Client: My target is a Hanseniaspora protein related to the ubiquitin-like protein SMT3: MSEEQKPDIKPAATDADHVSIKVTDGDSDIHFKIKKGATLKKLMDAWAKRQGKDVSALVFTFEGITLTPEHTPEDLAMENNDIIEVYRHQSGGYAY

My starting binder is this nanobody: EVQLAESGGGLVEPGGSLRLSCAASGRRLIFWLSGWGRQAPGKQRELVATIVSSGKIFYVDSVKGRFTISRDNAKNTVYLQMNSLKPEDTAVYYCNALYAGSSERRRASWGQGTQVTVSS

Folding the sequences together gives this model.
């Protein structure tokens, strides 16, 4: 629940529109700051690119829930310092 | 903590229909995401459908046009209407949710699963 208690201040208060999210596979941690209403597609693509991996071979989860590129931080009530965990698809299994 | 209980599974002929229900036990719950996954024998669990609080819905391609996810917030229940069932839909179906109750923290839960068998 968001509380409206902020006084009028300079634009630095626009951080309320963004969320800082850590994305990790257990070895590499990358922090993203994204708008709460933006889809996670760019975050997923960016993480995969930094790791030299094909995004289609990865599963991104939040609290154990599989994420799609169309989900947004607002959809999942994400807060600053929340963590997205990344796993590889297993060969020979079903894909998401 | 919320407990999720699936029901509505069973044996049905190809082309038939089933409606799965997933009831959440607990008082005054807010759900950000509700969904269904399934696990066929010898396979990994796969995402089937999700619905978020804004009403945005996702379906895996293999069920689009045949399955419909919906919620009844008054009953804390999510449904999966499955039409035009095929033998390939045979699996244990699990519901899941991302929610909050009186505890302030969002949590995720999975149900125990309900068997759906499609065979002649």

How does it sit on the target?

Consultant: Structures and outcomes here are computed rather than measured, with each replacement's effect inferred from the predicted interface. Numbering is sequential along each chain, without an antibody scheme.

In CDR1, binder W32 rests on target A77, and L33 on target I65. In CDR2, V52 and F58 meet target D75 and T68 respectively, while K56 forms a salt bridge with target D75 and a hydrogen bond to the target's E70 backbone. In CDR3, L98 lies against target E63 and L76, and A108 against target E63 and I65. Binder R106 touches target F62 and pairs with the acidic E63 and D82. Framework residues reach the target's tail, including a hydrogen bond from binder Q44 to target Q90.

Client: Is predicted binding preserved, improved, or reduced following W to Y at position 32 and N to S at position 96?

Consultant: Greatly reduced. Binder W32 touches target A77 in the parent, while N96 has no stable partner. The candidate cannot be placed reliably on the target, so contacts cannot tell us which replacement is responsible.

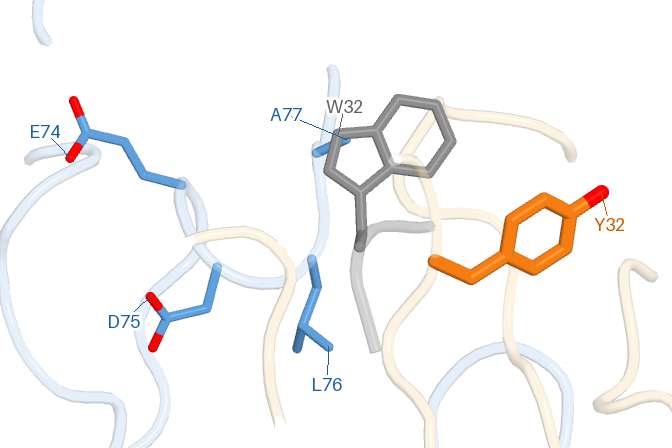
W to Y at position 32, overlaid on the parent's pose near target L76 and A77, with the old side chain gray, the new one orange and target residues blue. Each close-up shows one of several predicted models, with close polar atoms joined by dashes; the text counts only contacts that most of the models share.

Client: Would R to L at position 106 with A to L at position 108 be a predicted gain or loss for binding?

Consultant: A large loss, with no dependable pose. Leucine cannot reproduce the arginine's salt bridges to target E63 and D82, and at 108 it may crowd target E63 and I65. Either could contribute.

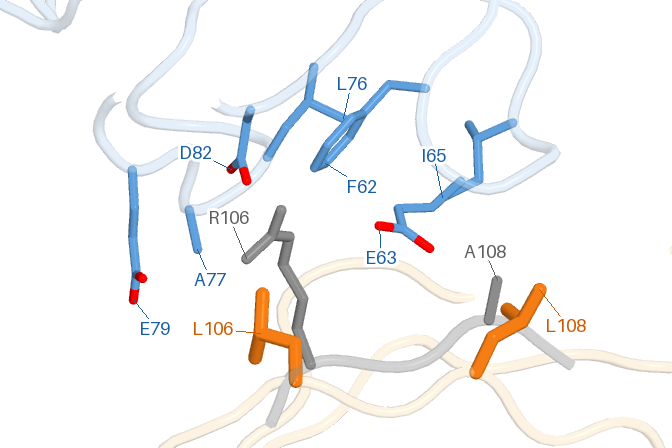
R to L at position 106 and A to L at position 108, beside target F62, E63, I65 and D82.

Client: Suppose I say S to A at position 54 with L to Y at position 98 would impair recognition. True?

Consultant: True, recognition is predicted to suffer. Binder position 54 gives up only a glancing contact with target D75. Y98 adds target F62 and I65 to the leucine's contacts, but binder R106 loses its salt bridge to target E63. The ring may be awkwardly large for this spot.

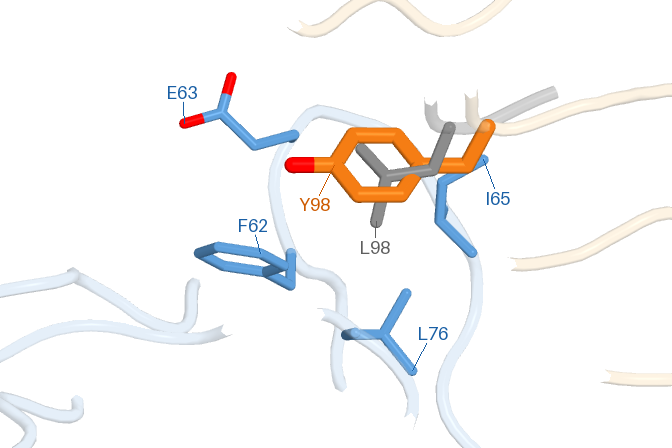
L to Y at position 98, among target F62, E63, I65 and L76.

Client: Does N to Y at position 96 with R to Y at position 106 preserve, improve, or reduce modelled binding?

Consultant: It reduces it sharply. The candidate adds bulk at 96 and removes the charge that pairs with target E63 and D82, but without a trustworthy pose the cause stays open.

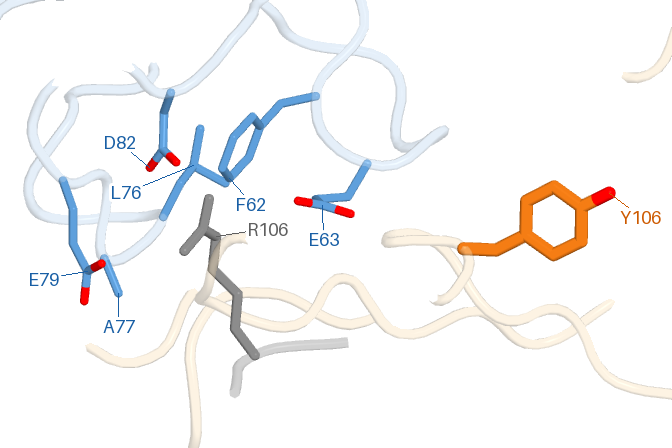
R to Y at position 106, overlaid on the parent's pose near target F62, E63 and D82.

Client: Would W to I at position 32 with F to H at position 58 be a gain or a loss?

Consultant: A predicted gain, and this candidate becomes the parent. Binder I32 reaches target L76 as well as A77, suggesting that a branched aliphatic side chain suits this hydrophobic patch. H58 keeps the contact with target T68. Elsewhere, binder Q44 gains hydrogen bonds to target H89 and the Q90 backbone, while R106 loses its bridge to target E63. Neither replacement can be credited alone.

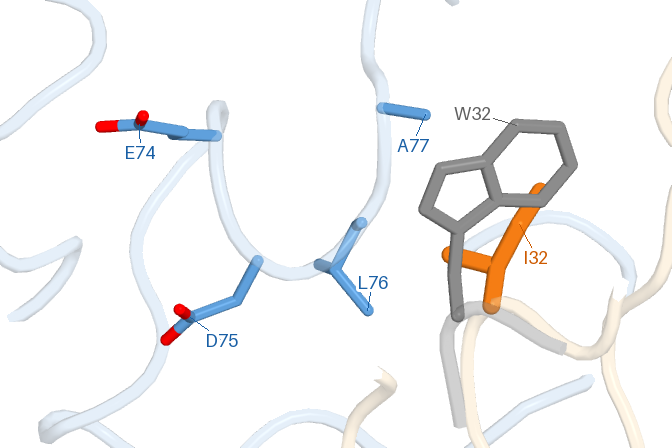
W to I at position 32, beside target L76 and A77.

Client: L to P at position 33 with R to S at position 106 would impair recognition. True?

Consultant: True, and severely, in the prediction. In the parent, L33 lies against target I65 and H71, and R106 bonds to target D82 and the A77 backbone. Proline may distort CDR1, and serine is short and uncharged, but no reliable pose emerges to check either idea.

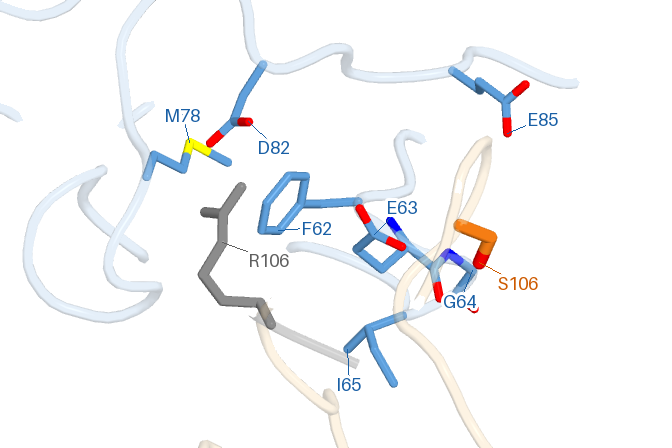
R to S at position 106, overlaid on the parent's pose near target F62, E63 and D82.

Client: Is predicted binding preserved, improved, or reduced after K to V at position 56 and A to I at position 108?

Consultant: Much reduced. Binder V56 loses the lysine's salt bridge to target D75 and its hydrogen bond to the E70 backbone. I108 touches the same target residues as alanine, while binder H58 slips from target T68 to E70 and H71. Lost polar bonds and added bulk are both plausible causes.

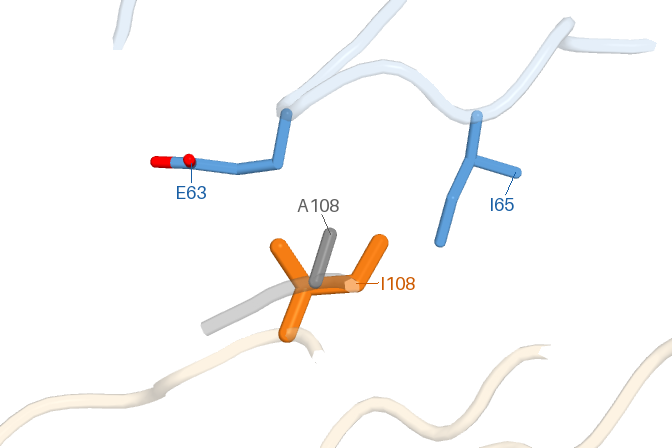
A to I at position 108, against target E63 and I65.

Client: Would A to R at position 100 with R to K at position 107 be a gain or a loss?

Consultant: A computed gain, so both replacements join the parent. Where alanine has no lasting contact, binder R100 forms a salt bridge with target E79. Binder R106 also gains a bridge to that glutamate and settles against target A77. Position 107 has no steady partner either way, so charge pairing at 100 is the likelier explanation, though it is not isolated.

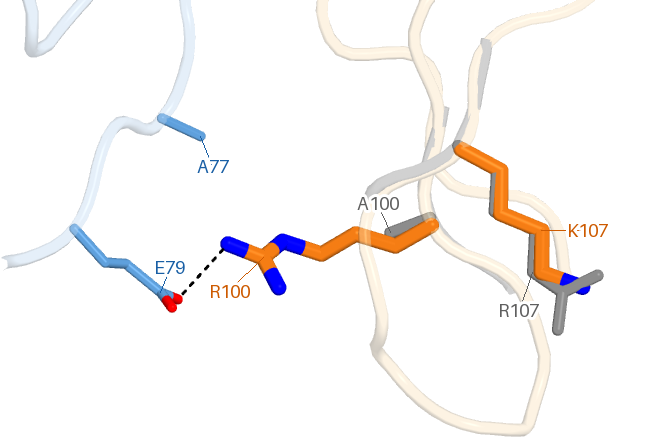
A to R at position 100 and R to K at position 107, with target A77 and E79.

Client: I to V at position 32 with L to V at position 98 would impair recognition. Is that true?

Consultant: Yes, predicted recognition falls steeply. Binder V32 keeps target A77 but loses L76, and V98 no longer holds target F62, E63 or L76. The pose shifts, and binder K56 loses its backbone hydrogen bond to target E70. The valines seem too short to cover the hydrophobic patch.

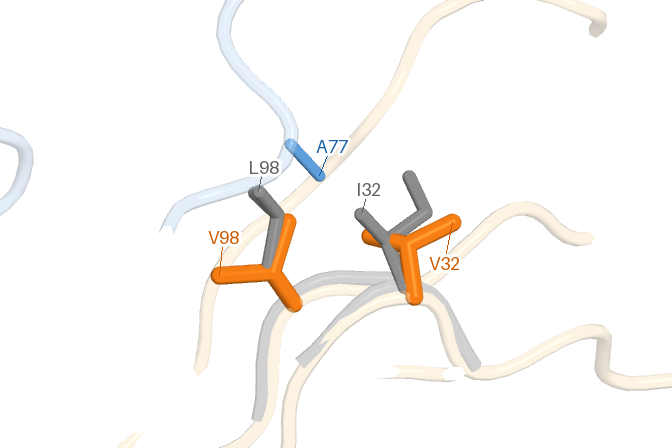
L to V at position 98 and I to V at position 32, with target A77 and the parent overlaid on the new pose.

Client: Following L to P at position 33 and N to F at position 96, is binding expected to be preserved, improved, or reduced?

Consultant: Strongly reduced. Both parent residues rest on target I65. In the shifted pose, P33 meets target A77 instead, F96 only grazes target I65, and binder I32 leaves target L76 and A77. Proline's rigid backbone or phenylalanine's bulk may unseat the binder.

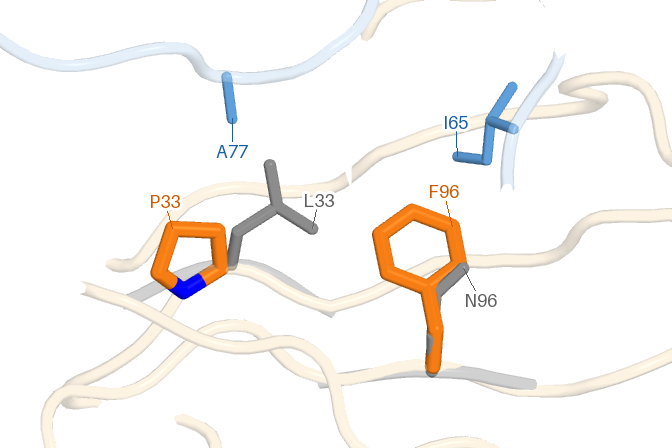
L to P at position 33 and N to F at position 96, near target I65 and A77, with the parent overlaid on the new pose.

Client: Would I to T at position 57 with R to K at position 106 be a gain or a loss?

Consultant: Neither; predicted binding is about the same, and the parent stays. Position 57 makes no stable contact before or after. K106 reproduces the arginine's contacts with target F62, A77, E79 and D82, as suits another long, positive side chain, although binder L98 loses target L76.

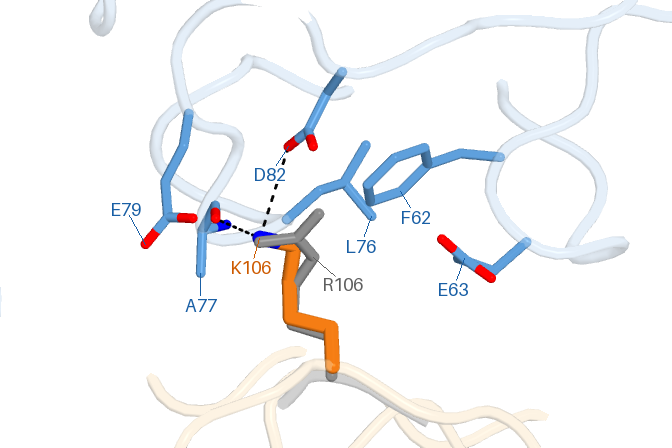
R to K at position 106, among target F62, A77, E79 and D82.

Client: L to F at position 98 with R to Y at position 106 would impair recognition. True?

Consultant: True, modelled recognition is weaker. Binder F98 keeps the leucine's contacts and adds target I65. Y106 hydrogen-bonds to target D82, while binder R105 takes over the salt bridges to target E79 and D82. These contacts don't readily explain the decline, though it echoes the earlier candidate with a ring at 98.

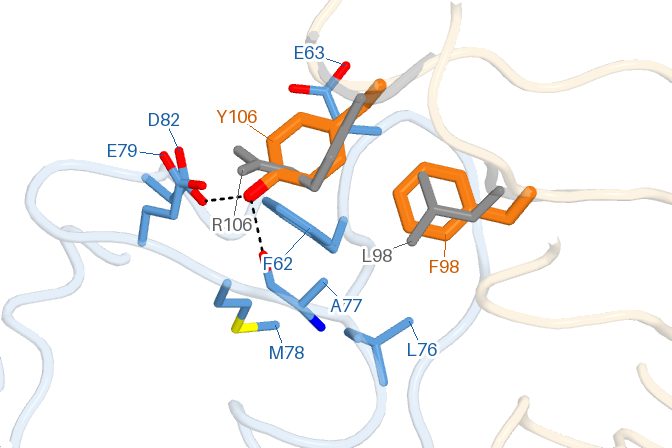
R to Y at position 106 and L to F at position 98, near target F62, L76, E79 and D82.

Client: Is predicted binding preserved, improved, or reduced with L to A at position 98 and R to V at position 106?

Consultant: Heavily reduced. Binder A98 loses target F62, E63 and L76 and merely brushes I65. V106 touches target F62 and E63 but makes none of the arginine's polar bonds. As with valine at 98, an underfilled hydrophobic contact may be part of the cost.

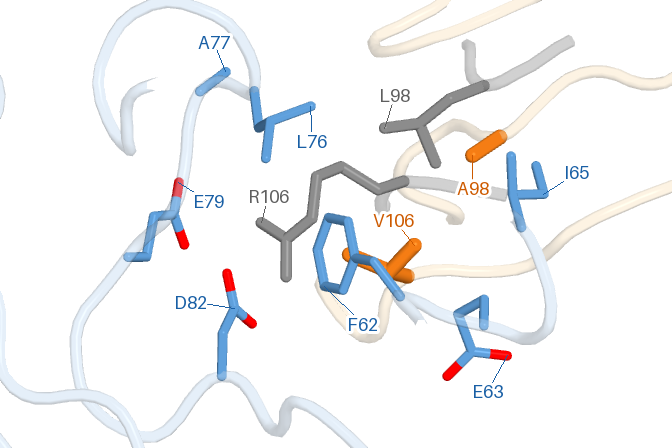
R to V at position 106 and L to A at position 98, near target F62, E63, I65 and L76.

Client: Would T to N at position 50 with V to Y at position 52 be a gain or a loss?

Consultant: A large predicted loss. Binder T50 hydrogen-bonds to target H71, which N50 scarcely reaches. Y52 bonds to that histidine instead and keeps the valine's contact with target D75, but binder K56 loses its bond to the target's E70 backbone. The larger residues may disturb how CDR2 sits.

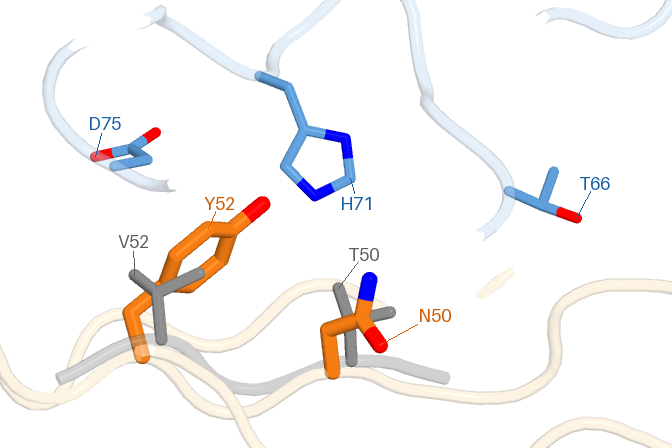
V to Y at position 52 and T to N at position 50, beside target T66, H71 and D75.

Client: H to F at position 58 with A to G at position 108 would impair recognition. True?

Consultant: Not true; predicted recognition holds roughly steady, and the parent is kept. Binder F58 touches target E70 as well as T68. G108 largely withdraws from target E63 and I65, while binder W110 gains a hydrogen bond to the target's G64 backbone. These changes may offset one another.

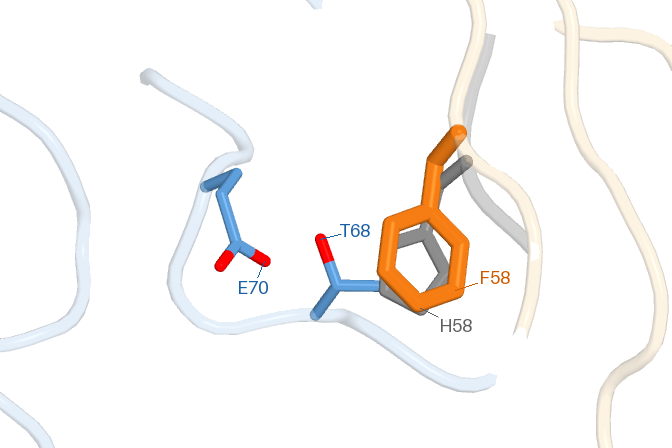
H to F at position 58, beside target T68 and E70.

Client: Is modelled binding preserved, improved, or reduced following H to W at position 58 and R to A at position 106?

Consultant: Roughly preserved, leaving the parent unchanged. Binder W58 adds target E70 to T68. A106 retains only target F62, losing both salt bridges, but binder R100 now bonds to target D82 and the A77 backbone. It appears to cover for the missing arginine.

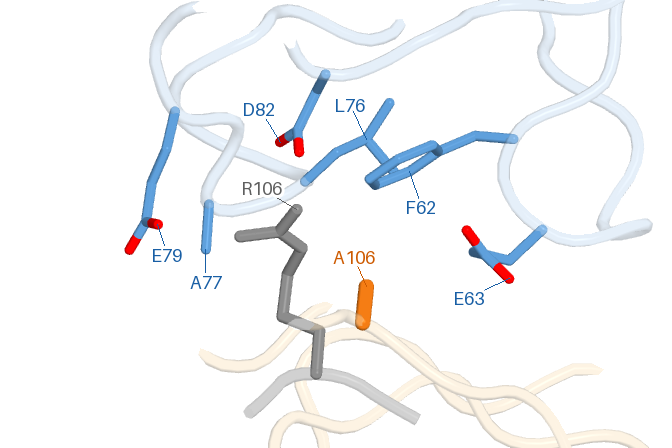
R to A at position 106, near target F62, A77, E79 and D82.

Client: Which design is best overall?

Consultant: The one carrying W to I at position 32, F to H at position 58, A to R at position 100 and R to K at position 107. It has a confidently modelled interface and is predicted to bind far better than the start: EVQLAESGGGLVEPGGSLRLSCAASGRRLIFILSGWGRQAPGKQRELVATIVSSGKIHYVDSVKGRFTISRDNAKNTVYLQMNSLKPEDTAVYYCNALYRGSSERRKASWGQGTQVTVSS

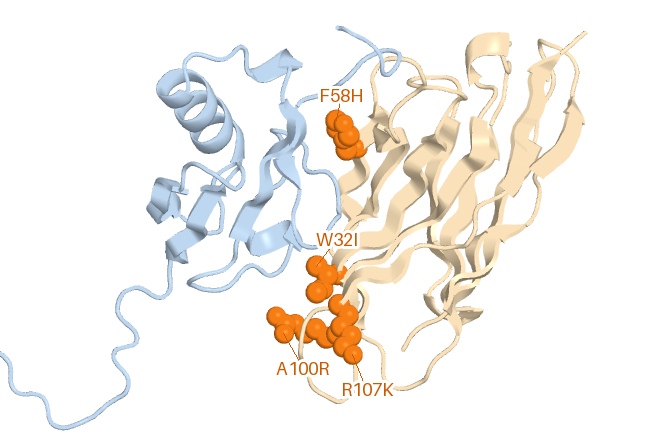
The final complex, with the target pale blue, the binder pale orange and side chains that differ from the start as orange spheres.

Client: What does this target want from a binder?

Consultant: The replacements come in pairs, so lessons about single positions are inferences. The predictions favor medium-sized aliphatic side chains on the target's hydrophobic surface: binder I32 on target L76 and A77, L33 on target I65, and L98 on target F62 and L76. They also favor positive charge facing its acids, with binder K56 at target D75, and binder R100 and R106 around target E79 and D82. With R100 present, lysine or even alanine appears tolerable at 106. Position 58 accepts several aromatic rings against target T68.

The predictions lean toward keeping binder T50, V52 and N96, and a small residue at 108. They disfavor candidates with proline at 33, valine at 56, or either a shorter side chain or an aromatic ring at 98.